# Designing an antibody Fv against ribosomal protein uL29

The site on large ribosomal subunit protein uL29 from Kosmotoga olearia poses a problem of mixed chemistry. Its mostly helical surface places leucines and methionines among acidic and basic side chains, so a binder has to cover nonpolar patches without burying charges that lack a partner. All structures and outcomes here are computed predictions, untested by experiment.

Target sequence: MKATELQKFTDEELKQMLDDLKRKLMDLRFQLEMNKLTNTSQIKFVKRDIARIKTILRGRELGVRR

Starting heavy and light variable domains: VH: EVQLVQSGAEVKKPGASVKVSCKASGYTFTTRYIHWVRQAPGQGLEWIGGIMPGSGRTVYRRKFQGRVTMTADTSTSTVYMELSSLRSEDTAVYYCARLTFLGENPVWGQGTLVTVSS VL: DVQVTQSPSSLSASVGDRVTITCRSSQSVSKSFLGPTLSWYLHKPGKAPQLLIYEASKLESGVPDRFSGSGSGTDFTLTISSLQPEDFATYYCMQSDLRRVTFGQGTKVEIK

Here is the predicted structure of the unmutated complex.
């Protein structure tokens, strides 16, 4: 999902999505270790989404502290 | 077991309002959008809107903006969809649904028939 | 608003036929798990819609493997490799980004 679409979510929604994605990342890593992950690029996409959400949340925190 | 259970069938006159309920169980109610989808006789599936129960945030299809209101009661794990200024073309089966996310199965309510007739 | 268009609107087929339904979205489907994602549903009158394919190509648990999904970007295909009597239904592609949902207009598969 593009960063501009992620900006439409509230802080509460983004934090929940972040937790859900972290859990998905753990599941994908476990599948990879078990040689059961057929599309390994999924790990890259999950990490990218996690990073985008963290950046948005940090940007909102810094704006509030001004 | 995740379940969505809807209120019973309704018969309404044109110009009235209807409020359909959808009670959720078996998952964390406040953290997932509940969507409303309808099918009129002989028509396709039509998305109406959705609600995030924890925040009460709603998103409506433009066609229904101004006629639809969705609310959530976290104390009873129930969402409501109210459609006002009813017309005969609003006759349909109305479904609530928690849709697929991160490979989770979708869950659909059983449907609620709303009939709008003179 | 995202527009999702299916083709054909209806088709007639016999048991055993290979059936192909296409779906085109005005918004590109993402490889992100957050979406936009594309799913395929089967719908019969009097029943809730049944998920067949999620994330464009992943088969839902309990769905027969004669169903398959393919495509990327804006163009997607549902294939039924050998049509069975229970497969006569209306099929929908659906695009979602978690907040918003768009169904295609549907494809009715009828017995020939």
């Amino acid at each position: 999902m593009k960063a501009t679409e992620l900006q439409k979510f509230t802080d509460e929604e983004l934090k929940q999505m972040l937790d859900d994605l972290k859990r998905k990342l753990m599941d994908l890593r476990f599948q990879l270790e078990m040689n059961k992950l057929t599309n390994t690029s999924q790990i890259k996409f999950v990490k990218r989404d996690i990073a985008r959400i963290k950046t948005i949340l940090r940007g909102r925190e810094l704006g509030v502290r001004r | 077991e995740v379940q969505l259970v809807q209120s019973g069938a309704e018969v309404k006159k044109p110009g009235a309002s209807v409020k359909v309920s959808c009670k959720a169980s078996g998952y964390t109610f406040t953290t997932r959008y509940i969507h409303w989808v309808r099918q009129a006789p002989g028509q396709g599936l039509e998305w109406i809107g959705g609600i995030m129960p924890g925040s009460g945030r709603t998103v409506y299809r433009r066609k229904f903006q101004g006629r639809v209101t969705m609310t959530a009661d976290t104390s009873t794990s129930t969402v409501y969809m109210e459609l006002s200024s009813l017309r005969s073309e609003d006759t349909a089966v109305y479904y609530c649904a928690r849709l697929t996310f991160l490979g989770e199965n979708p869950v659909w309510g059983q449907g609620t028939l709303v009939t709008v007739s003179s | 608003d995202v527009q999702v268009t299916q083709s054909p609107s209806s088709l007639s087929a016999s048991v055993g036929d290979r059936v192909t339904i296409t779906c085109r979205s005005s918004q590109s489907v993402s490889k992100s798990f957050l979406g936009p994602t594309l799913s395929w549903y089967l719908h019969k009158p009097g029943k809730a819609p049944q998920l067949l394919i999620y994330e464009a190509s992943k088969l839902e648990s309990g769905v027969p493997d004669r169903f398959s999904g393919s495509g990327s970007g804006t163009d997607f295909t549902l294939t039924i490799s050998s049509l069975q009597p229970e497969d006569f239904a209306t099929y929908y592609c659906m695009q979602s980004d978690l907040r918003r949902v768009t169904f295609g207009q549907g494809t009715k598969v009828e017995i020939k």

Numbering runs sequentially along each chain and follows no antibody scheme. Binder residues are labelled heavy or light. At the start, light F33 and L34 cover nonpolar target residues, including M17, L21, L28 and V46, while heavy Y33, M52 and R57 gather around target E13. Each mutant is made from, and compared with, the best design so far, called the incumbent.

1. Under heavy M52R, the predicted affinity probably moves downward. The CDR-H2 methionine rests against target E13, and the arginine keeps that contact, adds a salt bridge and reaches target F9. Heavy R57 already pairs with this glutamate, so another positive charge may not repay the cost of shedding its water. The starting design remains the incumbent.

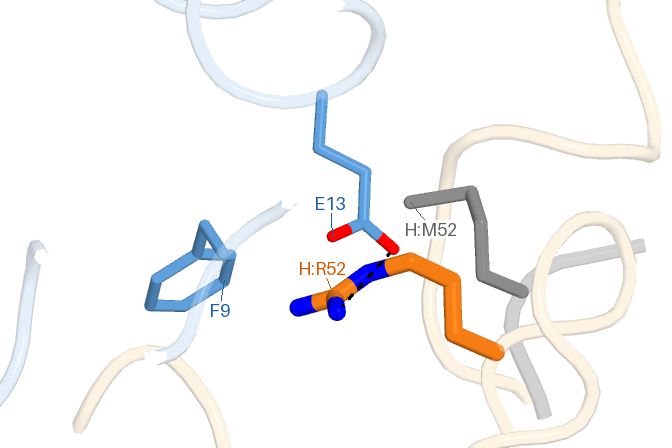
Heavy M52R is shown beside target F9 and E13, with the old side chain gray, the new one orange and target residues blue. Each close-up shows one of several predicted models, with close polar atoms joined by dashes; the description keeps to bonds found in a majority of the models.

2. With heavy T30N + light K31E, the binder is predicted to rank alongside the incumbent. Heavy position 30 has no lasting target contact in either form. Light position 31, in CDR-L1, leans on target F45 as either lysine or glutamate, suggesting that the contact depends little on charge. Light L98 also picks up target F9, but neither substitution is kept.

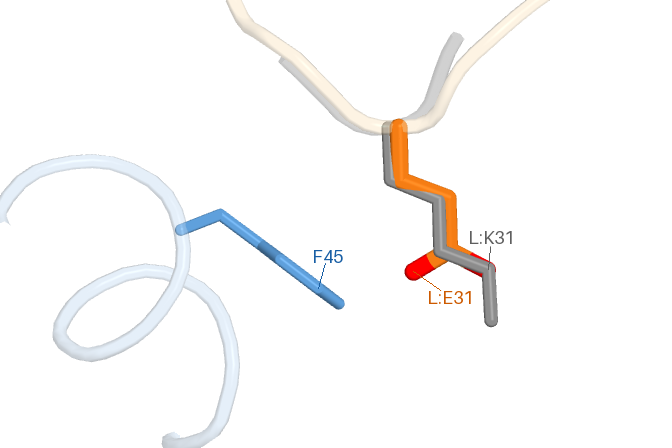
Light K31E is shown beside target F45.

3. Binding under heavy L102I is predicted to be preserved. This CDR-H3 residue stays against target D20 and trades target K24 for L21. Meanwhile, heavy R32 replaces heavy T31 against target Q16 and pairs with target D20, but approaches the like charge of target R23. These changes may cancel, and the leucine stays.

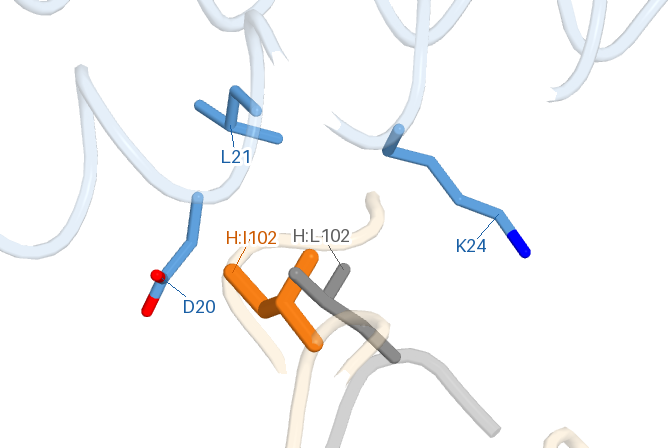
Heavy L102I is shown with target D20, L21 and K24.

4. Once heavy N105S is introduced, the binder is predicted to bind more tightly. Neither asparagine nor serine makes steady contact with the target from this CDR-H3 position, so the contacts do not explain the gain. The smaller side chain might suit the loop's bound shape. This mutant becomes the incumbent.

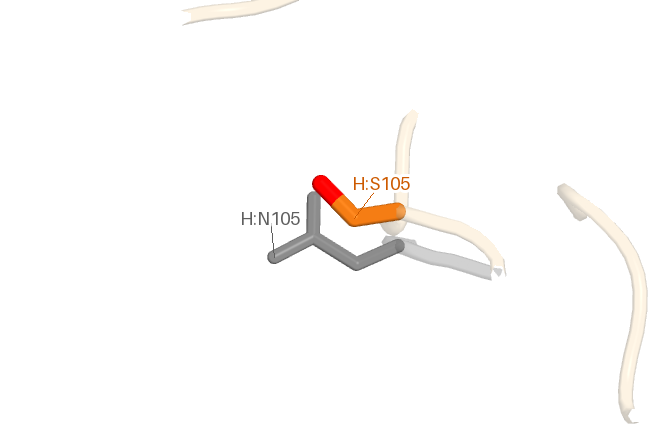
Heavy N105S is shown with no target residue near enough to draw.

5. Relative to the incumbent, heavy T31H makes an equivalent binder in the prediction. The CDR-H1 threonine touches target Q16, whereas the larger histidine also spans E12 and E13. Heavy Y33, however, leaves target E13 for F9, and heavy S55 takes up a hydrogen bond to that glutamate. Contacts seem to be redistributed without net benefit, and the substitution is dropped.

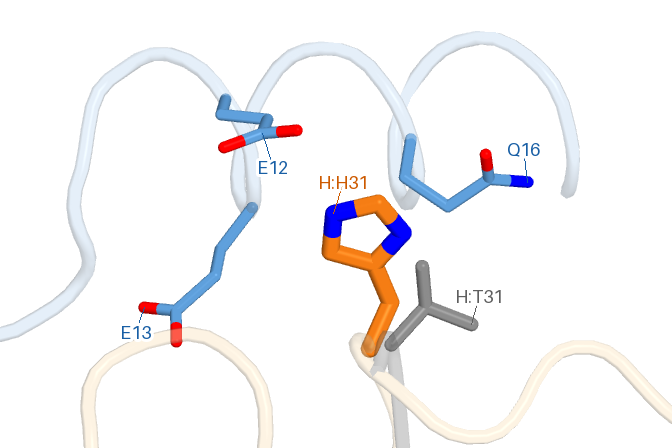
Heavy T31H is shown with target E12, E13 and Q16, with the old binder overlaid on the new pose.

6. Under heavy L102I, now in the presence of heavy S105, the predicted affinity moves slightly downward. Isoleucine keeps target D20 and K24 and adds L21, but the backbone hydrogen bond to K24 disappears. Heavy R32 shifts as before, and heavy R57 loses its hold on target K8 and T10. Branching close to the backbone may fit this loop a little less well, and the incumbent stands.

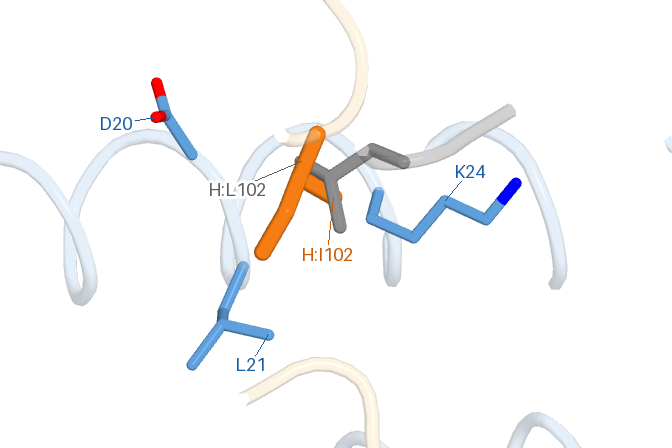
Heavy L102I is shown against target D20, L21 and K24.

7. With light F33Q, the binder is expected to rank slightly below the incumbent. The CDR-L1 ring lies against target K24, Q42 and V46, while the glutamine makes only a backbone hydrogen bond to target D49. Lost nonpolar packing is a plausible cost, perhaps softened as heavy L102 reaches target L21 and light L34 reaches target L6. Phenylalanine is retained.

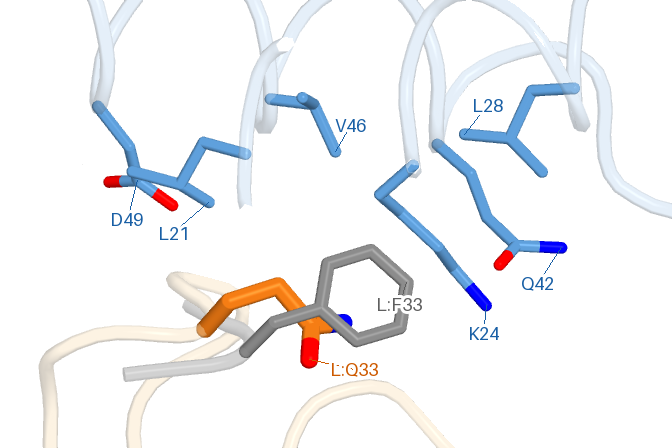
Light F33Q is shown among target L21, K24, L28, Q42, V46 and D49.

8. Binding under light K31Y is predicted to be severely impaired. The lysine rests on target F45, but with tyrosine the binder cannot be placed reliably, leaving no new contacts to interpret. Since glutamate is tolerated here, the bulky ring is a likelier cause than the loss of positive charge. The mutant is discarded.

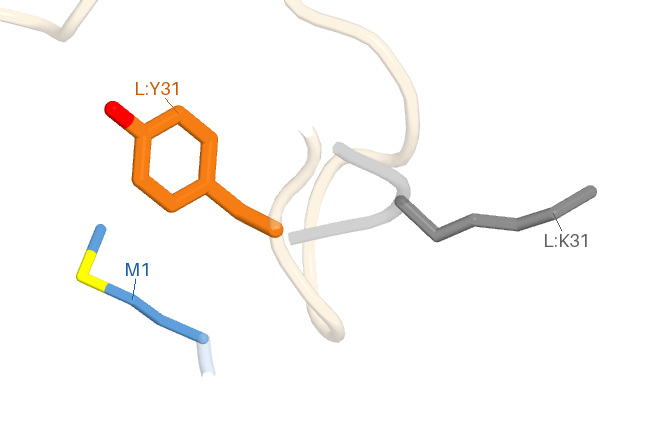
Light K31Y is shown with target M1, with the old binder overlaid on the new pose.

9. Once heavy T30N + light K31E is introduced into the current incumbent, the binder is predicted to bind as before. Heavy N30 now grazes target E12, and light E31 keeps target F45 while forming a salt bridge with R48. Elsewhere, heavy Y33 loses target E13. The new ion pair may be offset by that loss or weakened by water, and neither substitution is carried forward.

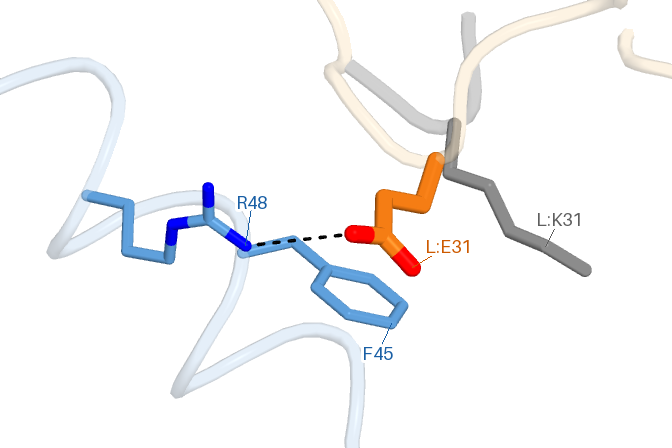
Light K31E is shown with target F45 and R48.

10. Relative to the incumbent, heavy T100S + light A56V makes a better predicted binder. Neither position, in CDR-H3 and CDR-L2 respectively, steadily touches the target before or after. Heavy L102 gains target L21, light L34 gains target L6, and the light F33 backbone hydrogen-bonds to target D49, although heavy Y33 lets go of target E13. The loops may settle better, but neither substitution can be credited alone. Both enter the incumbent.

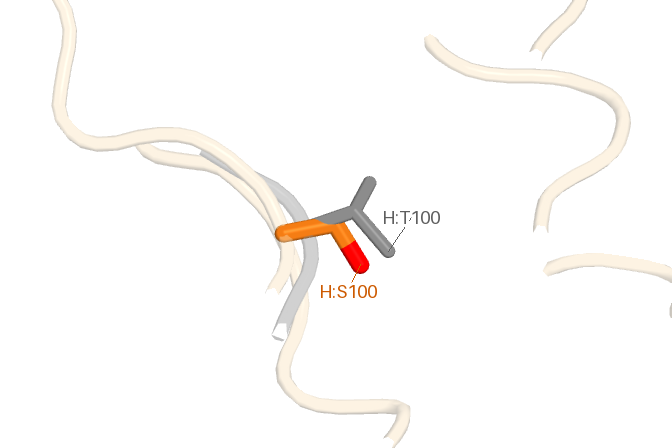
Heavy T100S is shown with no target residue near enough to draw.

11. Under heavy E104P, the predicted affinity moves upward. The CDR-H3 glutamate has no lasting contact, and proline only brushes target D20 and R23, yet the pose shifts. Heavy R32 gains target Q16 and a salt bridge to D19, heavy T31 moves from target Q16 to K15, and light K31 leaves target F45. Proline may stiffen the loop, and removing a negative charge near the target's aspartates may also help. This mutant becomes the incumbent.

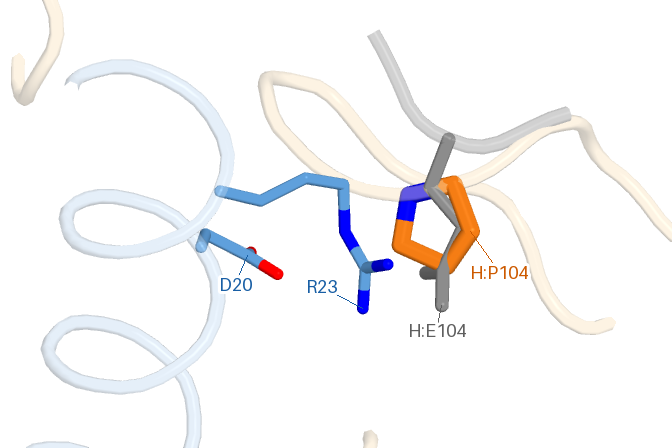
Heavy E104P is shown with target D20 and R23, with the old binder overlaid on the new pose.

12. With heavy T31Y, the binder is expected to rank alongside the incumbent. Tyrosine keeps threonine's contacts with target E12 and K15 and adds a hydrogen bond to D19. Heavy R32 loses its salt bridge to that same aspartate, so one interaction appears to replace another. Threonine stays.

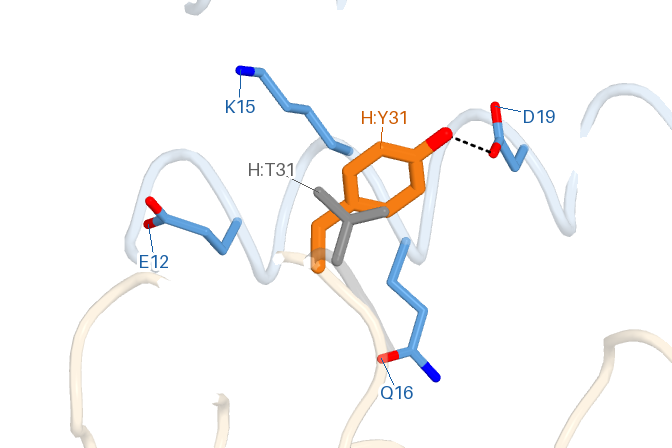
Heavy T31Y is shown with target E12, K15, Q16 and D19.

13. Binding under heavy Y33H is predicted to be greatly impaired. In the incumbent, this CDR-H1 tyrosine again lies against target E13 and hydrogen-bonds to it, while its backbone bonds to target Q16. Histidine loses all of this and merely skims target F9. The pose shifts, and heavy R32 parts from target D19, suggesting that the longer phenol side chain helps position the loop. Tyrosine is retained.

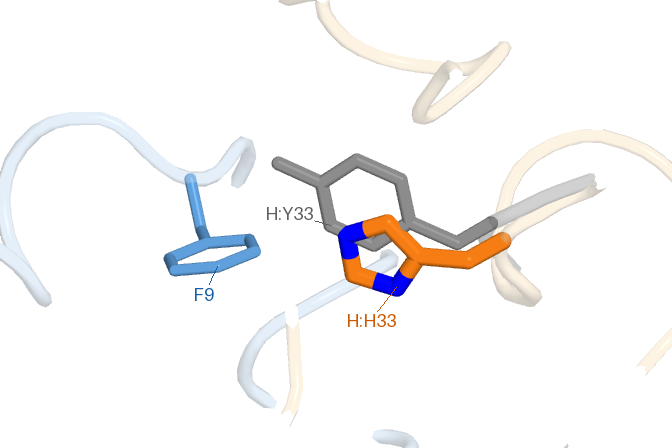
Heavy Y33H is shown with target F9, with the old binder overlaid on the new pose.

14. Once light R99F is introduced, the binder is predicted to bind more loosely. The CDR-L3 arginine both contacts target F9 and forms a salt bridge with E13. Phenylalanine preserves only the packing, which points to the lost charge pair as the cost. The incumbent is unchanged.

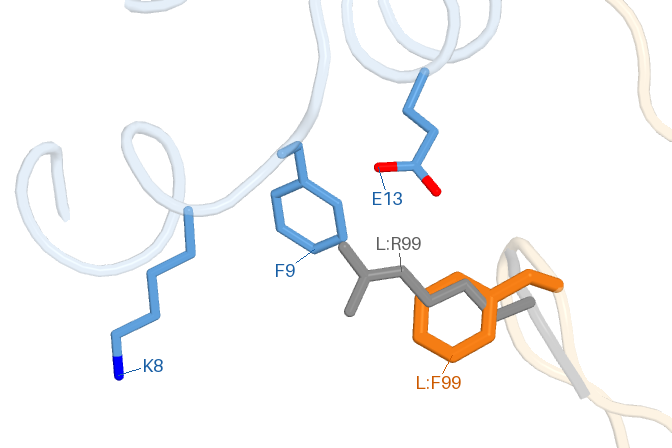
Light R99F is shown with target K8, F9 and E13.

The best design overall carries heavy T100S + heavy E104P + heavy N105S + light A56V. It is predicted to bind far better than the start, with a confidently modelled interface.

Final sequence: VH: EVQLVQSGAEVKKPGASVKVSCKASGYTFTTRYIHWVRQAPGQGLEWIGGIMPGSGRTVYRRKFQGRVTMTADTSTSTVYMELSSLRSEDTAVYYCARLSFLGPSPVWGQGTLVTVSS VL: DVQVTQSPSSLSASVGDRVTITCRSSQSVSKSFLGPTLSWYLHKPGKAPQLLIYEVSKLESGVPDRFSGSGSGTDFTLTISSLQPEDFATYYCMQSDLRRVTFGQGTKVEIK

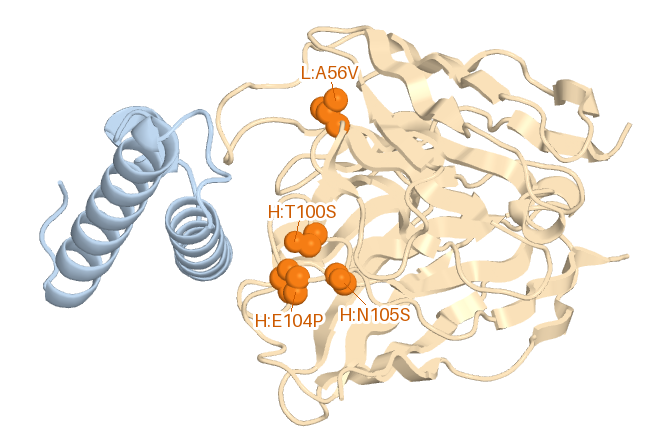
The whole final complex is shown with the target pale blue, the binder pale orange and side chains that differ from the start as orange spheres.

For this target, the predictions favor positive charges and hydrogen-bond donors facing its acidic residues. Heavy Y33, heavy R57 and light R99 surround target E13, with uncharged heavy M52 alongside, and heavy R32 pairs with target D19 and D20. Light E55 supplies the opposite charge for target K24. The nonpolar surface is served by an aromatic ring at light 33, over target L28 and V46, and by leucines at light 34 and heavy 102, around target L21.

The predicted gains come from positions with little or no direct contact: serine at heavy 105, proline at heavy 104, and serine at heavy 100 together with valine at light 56. Extra contacts from heavy 31 bring no net benefit. The predictions argue most strongly against histidine at heavy 33 and tyrosine at light 31, plainly against phenylalanine at light 99, mildly against glutamine at light 33 or isoleucine at heavy 102, and tentatively against crowding target E13 with another arginine at heavy 52.